# Sixty-second stops along a minibinder for the glycine cleavage H protein

A lysine at the tip of a short loop is the signature of the glycine cleavage system H protein, where it carries the lipoyl cofactor. The target here was the H protein from Bacillaceae, and the starting design was an 81-residue minibinder whose two helices lay beside that loop.

Target sequence: MTNQNFRFTKKHEWVLPLNENRARIGITDHAQQELGDIVFFENGEIGDQLAAEDSIGVIESVKAASEVYSPLTGKIVKVNENLEDEPELINNDPLESGWLLEIEYSHPEELENLLSEADYQSFINEGEE

Starting binder: MTPDERRRARRYARDRRKSERNFREFMRRQLRREMGDNGEFEEEIERLVDERAAAFMERRDRVVNPWNERMEEARRRARQQ

The two are predicted to dock like this:
Amino acid sequence: MTNQNFRFTKKHEWVLPLNENRARIGITDHAQQELGDIVFFENGEIGDQLAAEDSIGVIESVKAASEVYSPLTGKIVKVNENLEDEPELINNDPLESGWLLEIEYSHPEELENLLSEADYQSFINEGEE
Amino acid sequence: MTPDERRRARRYARDRRKSERNFREFMRRQLRREMGDNGEFEEEIERLVDERAAAFMERRDRVVNPWNERMEEARRRARQQ
Repeated sequence: MTNQNFRFTKKHEWVLPLNENRARIGITDHAQQELGDIVFFENGEIGDQLAAEDSIGVIESVKAASEVYSPLTGKIVKVNENLEDEPELINNDPLESGWLLEIEYSHPEELENLLSEADYQSFINEGEE
Repeated sequence: MTPDERRRARRYARDRRKSERNFREFMRRQLRREMGDNGEFEEEIERLVDERAAAFMERRDRVVNPWNERMEEARRRARQQ
């Protein structure tokens, strides 16, 4: 199901709320373009408890290794196992099959601090980074 | 070494091998695209892949390691839940 309520961080993560305490997390199309060809993603583990802005894992591209940060406080409840053999899904389909993990978030008010799609587009068009 | 530390070490080693393999496969495809995909330059391609993989692995190892403080803190919090 595609939900139009994507939310974004200034570090180029997206959040798609799935219900009142679950959300899917990934990186944006802008982020994957900046990183280049991704060869591996070191994901978090199911059961990991994260605070907002904690590192979830590391994306490894041909150019660099870069941390991915959690937009939300919560517990990892699902990881995208397809990325183990097909990390390029993050390049090819970042908003759908290239998702990274699902979090059971405990602080729903943190969603209100994230950028809307329009605000995120304005942010990246102004030359962030 | 605790059982959790052994598990993390095994995952690190597995991930490291897979990361290098994926990089090498990507780099071979790129070099064949640039130099020719007919077998003519395969020895030179492998030498270049070896060089680039070594540099890639050095950069990776500075960021990705089993003692990453942030990953360790997240796991400690999970164990305390």

None of these binders was made or assayed, so all structures and outcomes are computed predictions.

In the starting model, arginines and a lysine on the binder's first helix faced the target's acidic Glu45, Glu84 and Asp85. Phenylalanines and valines on the binder covered the target's Val39, Val58, Val62 and Ala65, near the signature Lys63. Each variant put one mutation into the current lead, meaning the best design so far, and was compared with it.

## Arg11His

Arg11His made predicted binding weaker. On the first helix, Arg11 had rested against the target's Glu45, formed a salt bridge with it and hydrogen-bonded to the backbone of target Asn43. Histidine only grazed Glu45. The binder also shifted, and its Arg14 lost a salt bridge to target Glu84. Being shorter and mostly uncharged, histidine probably lacked both the reach and the charge for this spot. The starting design remained the current lead.

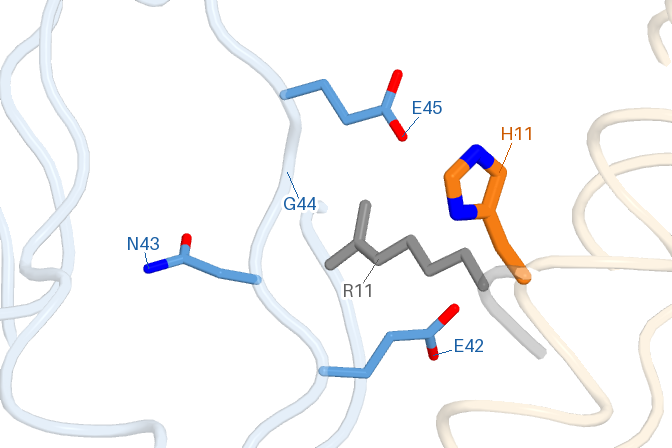
Arg11His near target Glu42, Asn43, Gly44 and Glu45, with the old side chain in gray, the new one in orange and target residues in blue. In every panel, a dashed line is a polar contact in that particular model; the discussion ignores those that don't recur across predictions.

## Arg77Ala

Introducing Arg77Ala left modelled binding about where it was. Position 77 lay near the end of the second helix, where neither arginine nor alanine held a steady contact with the target. The neighbouring binder residue, Arg76, came to rest on target Asp54 without evident benefit, and the mutation was not kept.

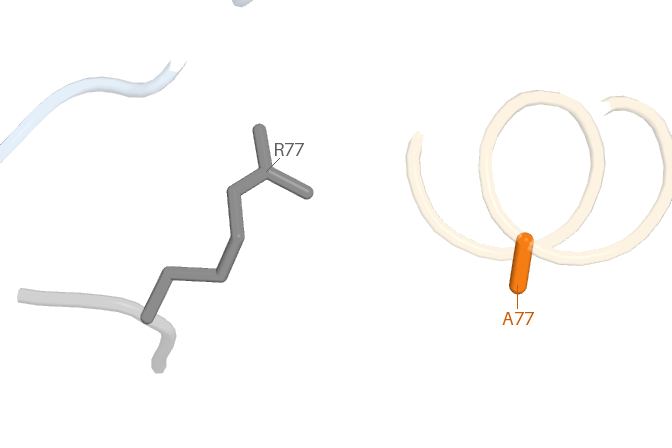
Arg77Ala, with the old binder laid onto the new pose and no target residue close enough to draw.

## Ser19Ala

Ser19Ala on the binder sent predicted binding down against the current lead. Ser19, on the first helix, had touched the target's Phe40 and hydrogen-bonded to its Glu60. Alanine kept the Phe40 contact but had no hydroxyl to offer Glu60.

The pose shifted too. Binder Arg59 gained a hydrogen bond to the backbone of target Ser61, but binder Val63 and Val64 came away from target Ala65 and Val58. The serine's small polar contact may have helped hold the binder in register, and serine stayed.

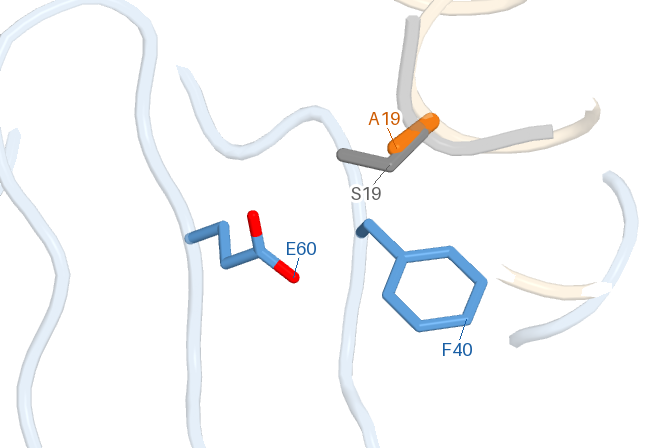
Ser19Ala beside target Phe40 and Glu60.

## Arg77His

For Arg77His, the computed result was that binding held. Where arginine had no lasting partner, histidine lay against the target's Ala51 and Asp54, and binder Val63 picked up target Val58. These additions apparently counted for little, a reminder that more contact need not mean a better design. The current lead was unchanged.

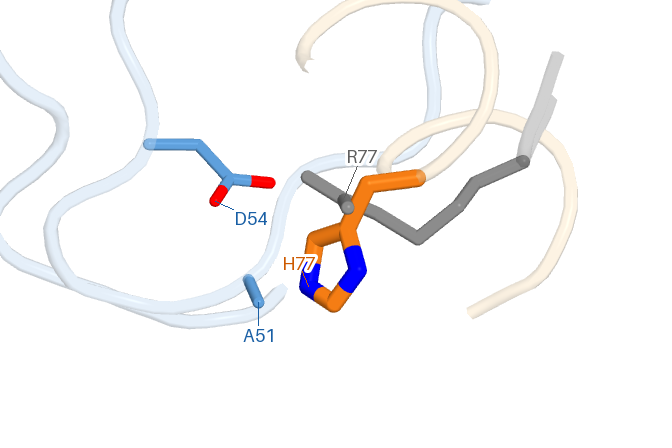
Arg77His near target Ala51 and Asp54, with the old binder laid onto the new pose.

## Ala74Glu

As I read the prediction, Ala74Glu was a non-event for binding. Neither residue at this second-helix position engaged the target steadily, though binder Val63 again reached target Val58. A new negative charge might be unwelcome near so acidic a partner, but this one presumably sat too far away to matter. It was not carried forward.

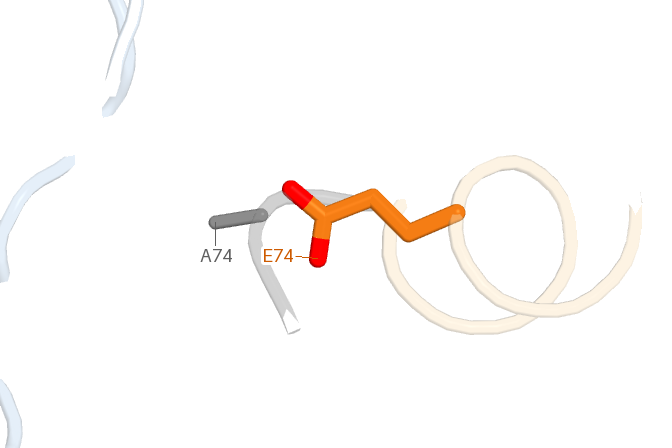
Ala74Glu, with the old binder superimposed on the new pose and no target residue within drawing range.

## Arg59Asp

Arg59Asp made no real difference to predicted binding. From the second helix, Arg59 had hydrogen-bonded to the backbone of target Val62, next to the signature lysine. Aspartate made no stable contact at all. That both the lost bond and the reversed charge were tolerated suggested the arginine had contributed little on balance. The current lead stayed as it was.

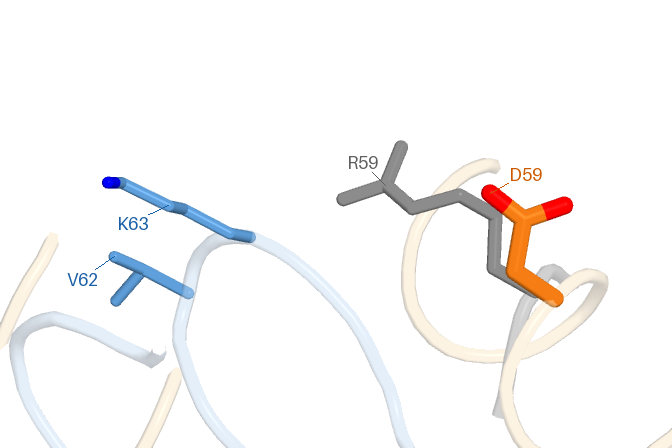
Arg59Asp beside target Val62 and Lys63.

## Arg7Leu

Introducing Arg7Leu lowered modelled binding to the target. Arg7, early in the first helix, had formed a salt bridge with target Glu45, and the uncharged leucine found nothing to replace it. Further along, binder Arg14 lost its pairing with target Glu84. This end of the helix seemed to depend on charge attraction, and the mutation was dropped.

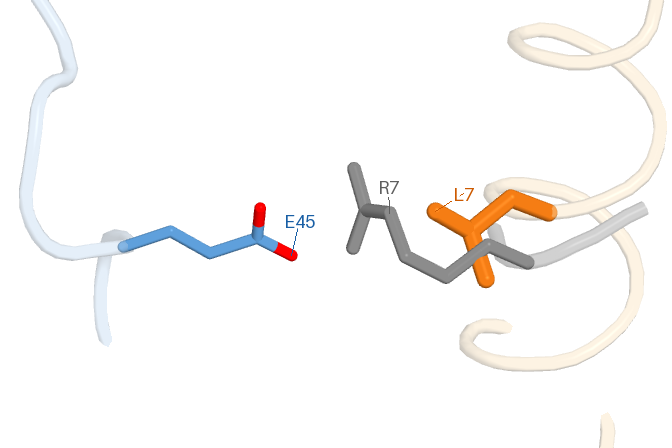
Arg7Leu near target Glu45.

## Phe26Met

With Phe26Met on the binder, predicted binding fell below that of the current lead. The first-helix phenylalanine had lain against the target's Asp37 and Val62. Methionine kept both and added target Val39, so the contacts alone did not explain the loss. Possibly a flat, rigid ring filled this surface better than a flexible chain could. Phe26 was retained.

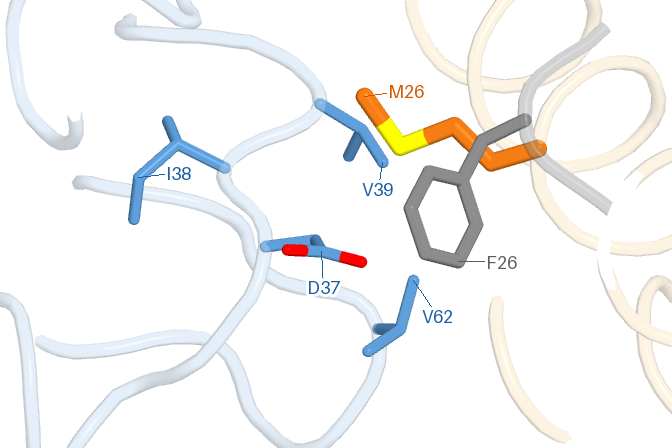
Phe26Met among target Asp37, Ile38, Val39 and Val62.

## Arg7Glu

In the case of Arg7Glu, computed binding worsened. The salt bridge to target Glu45 disappeared, and the glutamate took up no other contact. Binder Arg14 and Lys18 also lost their salt bridges to target Glu84. Repulsion may have played a part, but since neutral leucine had also done worse here, the simplest reading was that the arginine itself mattered. It stayed in place.

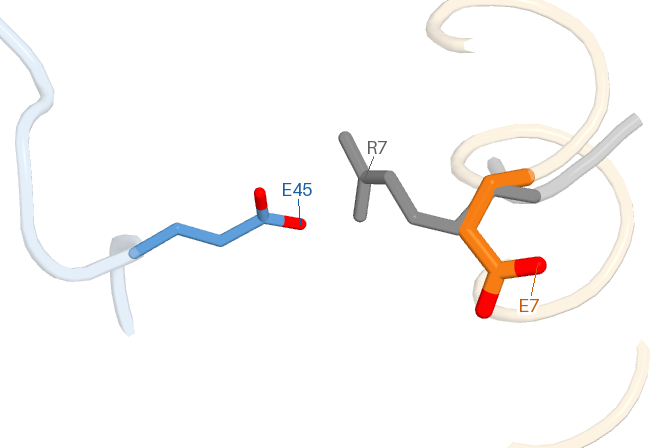
Arg7Glu near target Glu45.

## Asn68Arg

To my eye, Asn68Arg was neither gain nor loss for predicted binding. Asn68 on the second helix had no steady partner, whereas arginine reached the target's Glu67 and formed a salt bridge. Exposed ion pairs often barely repay the cost of shedding water and fixing a long side chain in place, which may have been the case here. The mutation was not adopted.

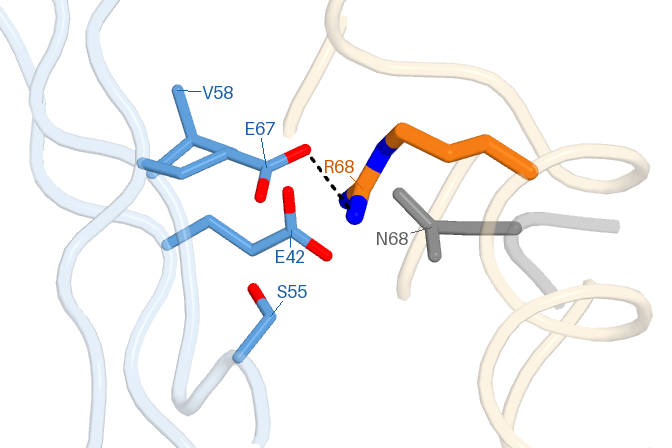
Asn68Arg with target Glu42, Ser55, Val58 and Glu67.

## Arg59Met

Arg59Met made predicted binding stronger. The binder gave up its hydrogen bond to the backbone of target Val62, and the methionine settled against target Ala64 and Ala65, just past Lys63. Those alanines offered a small nonpolar surface suited to a pliable hydrophobic side chain.

Aspartate had removed the same arginine to no effect, so the gain probably came from the new packing. This variant became the current lead.

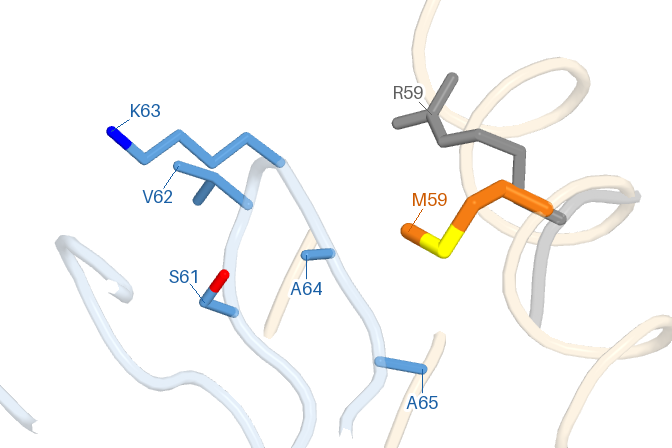
Arg59Met beside target Ser61, Val62, Lys63, Ala64 and Ala65.

## Asp15Asn

Introducing Asp15Asn left predicted binding intact. On the first helix, Asp15 had leaned on the target's Phe40. Asparagine did the same and added a hydrogen bond to target Glu42. Meanwhile binder Arg77 lost contacts with target Gln49 and Asp54 that it had made in the current lead. The changes may have offset each other, and the mutation was not kept.

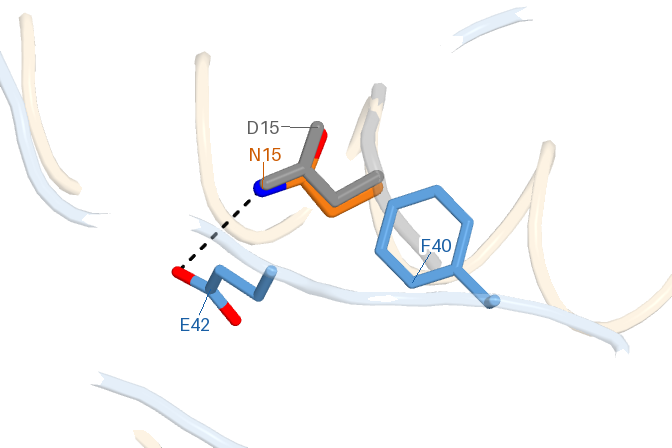
Asp15Asn beside target Phe40 and Glu42.

## Ala78Ser

Ala78Ser on the binder brought modelled binding up relative to the current lead. Near the end of the second helix, Ala78 had only brushed the target's Gly47 and Gln49, and serine made no steady contact, so the position itself offered no explanation.

Elsewhere, binder Arg60 gained a salt bridge to target Glu42, and binder Val64 moved against the same residue. On the other hand, binder Asp15 came close to that like-charged glutamate, while binder Arg11 and Arg77 lost hydrogen bonds to the target's backbone. A subtle reseating of the second helix was one possible cause of the gain. The variant, carrying both Arg59Met and Ala78Ser, became the current lead.

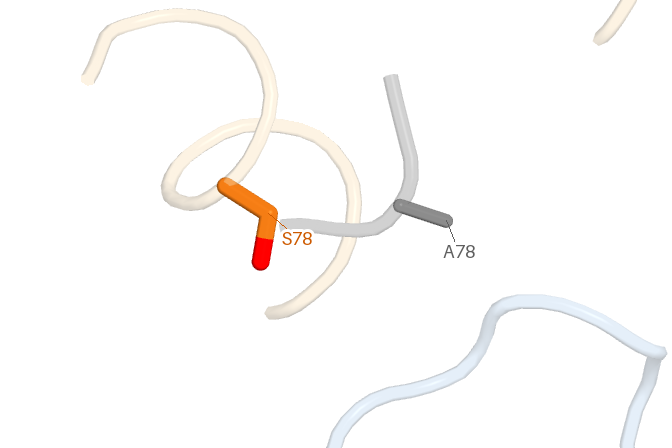
Ala78Ser, with the old binder laid onto the new pose and no target residue near enough to show.

## Arg75Tyr

For Arg75Tyr, the prediction was that binding worsened. In the current lead, Arg75 on the second helix lay against the target's Glu45 and formed a salt bridge with its Asp48. Tyrosine held neither. Other contacts rearranged: binder Arg8 paired with Asp48 instead, while binder Val64 and Trp67 lost their packing against target Glu60 and Glu42. A neutral ring seemed a poor substitute for a positive charge at this acidic patch, and Arg75 stayed.

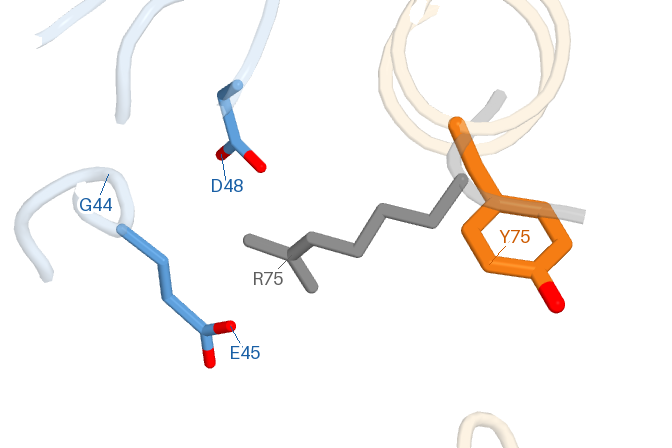
Arg75Tyr near target Gly44, Glu45 and Asp48.

## Tyr12Ala

The way I saw it, Tyr12Ala was a non-event for computed binding. Although it sat next to binder Arg11 on the first helix, Tyr12 had no consistent contact with the target, and neither did alanine. Binder Arg75 slipped off target Glu45 at no apparent cost. The current lead kept its tyrosine.

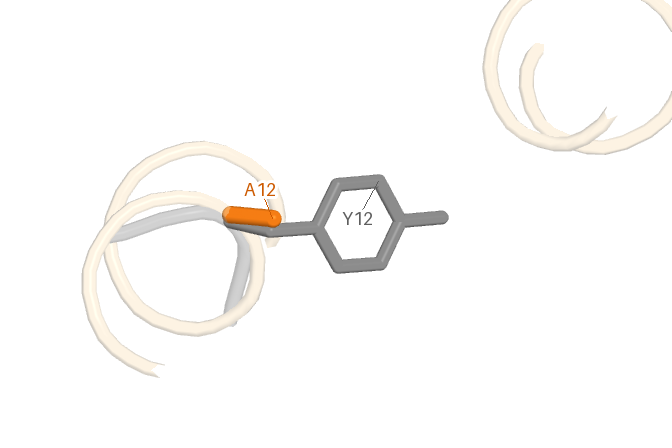
Tyr12Ala, with no target residue close enough to draw.

## Asp15Asn with Ser78 in place

Asp15Asn, now made in the lead carrying Ala78Ser, made predicted binding weaker. Binder Asp15 had touched target Phe40 while sitting near the like charges of target Glu42 and Glu84. Asparagine removed that charge, kept Phe40, and both touched and hydrogen-bonded to Glu42, all of which looked favorable locally.

Further away, binder Arg8 lost its hold on target Glu45 and binder Val64 left target Glu60, although binder Arg11 and Lys18 regained contacts. The losses may have outweighed the gains, but the contacts did not settle the question. A mutation that was neutral in one background had proved costly in a nearly identical one, and it was discarded.

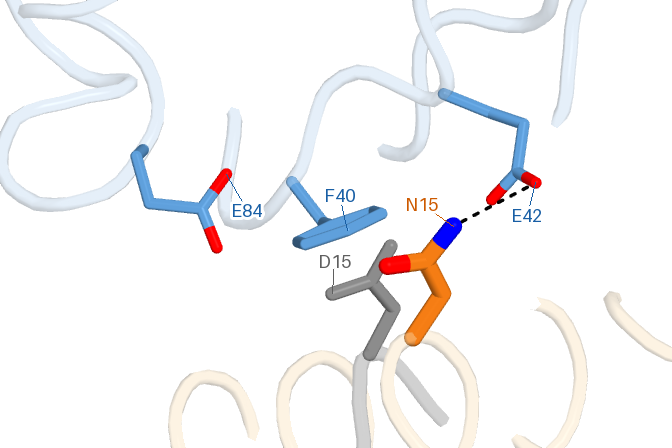
Asp15Asn beside target Phe40, Glu42 and Glu84.

## The final design: Arg59Met and Ala78Ser

The best design overall carried just Arg59Met and Ala78Ser. Its predicted binding was far better than that of the starting design, and its interface was modelled with confidence.

Final binder: MTPDERRRARRYARDRRKSERNFREFMRRQLRREMGDNGEFEEEIERLVDERAAAFMEMRDRVVNPWNERMEEARRRSRQQ

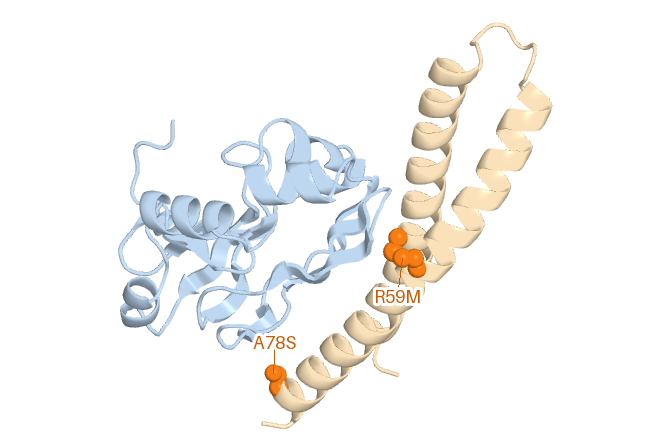
The final complex, with the target in pale blue, the binder in pale orange and the changed side chains, Met59 and Ser78, as orange spheres.

## What this target wants from a binder

The predictions favored nonpolar cover around the target's Lys63 loop and neighbouring strands. Binder Phe23, Phe26 and Phe56 covered target Val62 and Val39, and the ring at position 26 did better than methionine. At position 59, methionine against target Ala64 and Ala65 was preferred to either charged residue. Binder Val63, Val64 and Trp67 extended the packing over target Val58, though they were never mutated. Beside this core, binder position 19 favored serine, with its hydroxyl directed at target Glu60.

Around the acidic rim, the models favored long, positively charged side chains: binder Arg7, Arg8 and Arg11 at target Glu45, binder Arg14 and Lys18 at target Glu84 and Asp85, and binder Arg75 at target Asp48. Every replacement tried at positions 7, 11 and 75 lowered predicted binding. Serine at binder position 78, and aspartate at 15 in its company, were also preferred, for less clear reasons.

The changes to avoid, by these predictions, were stripping those arginines, the Ser19 hydroxyl or the Phe26 ring. The substitutions tried at binder positions 12, 68, 74 and 77 were tolerated but brought no predicted gain, even when they added a contact.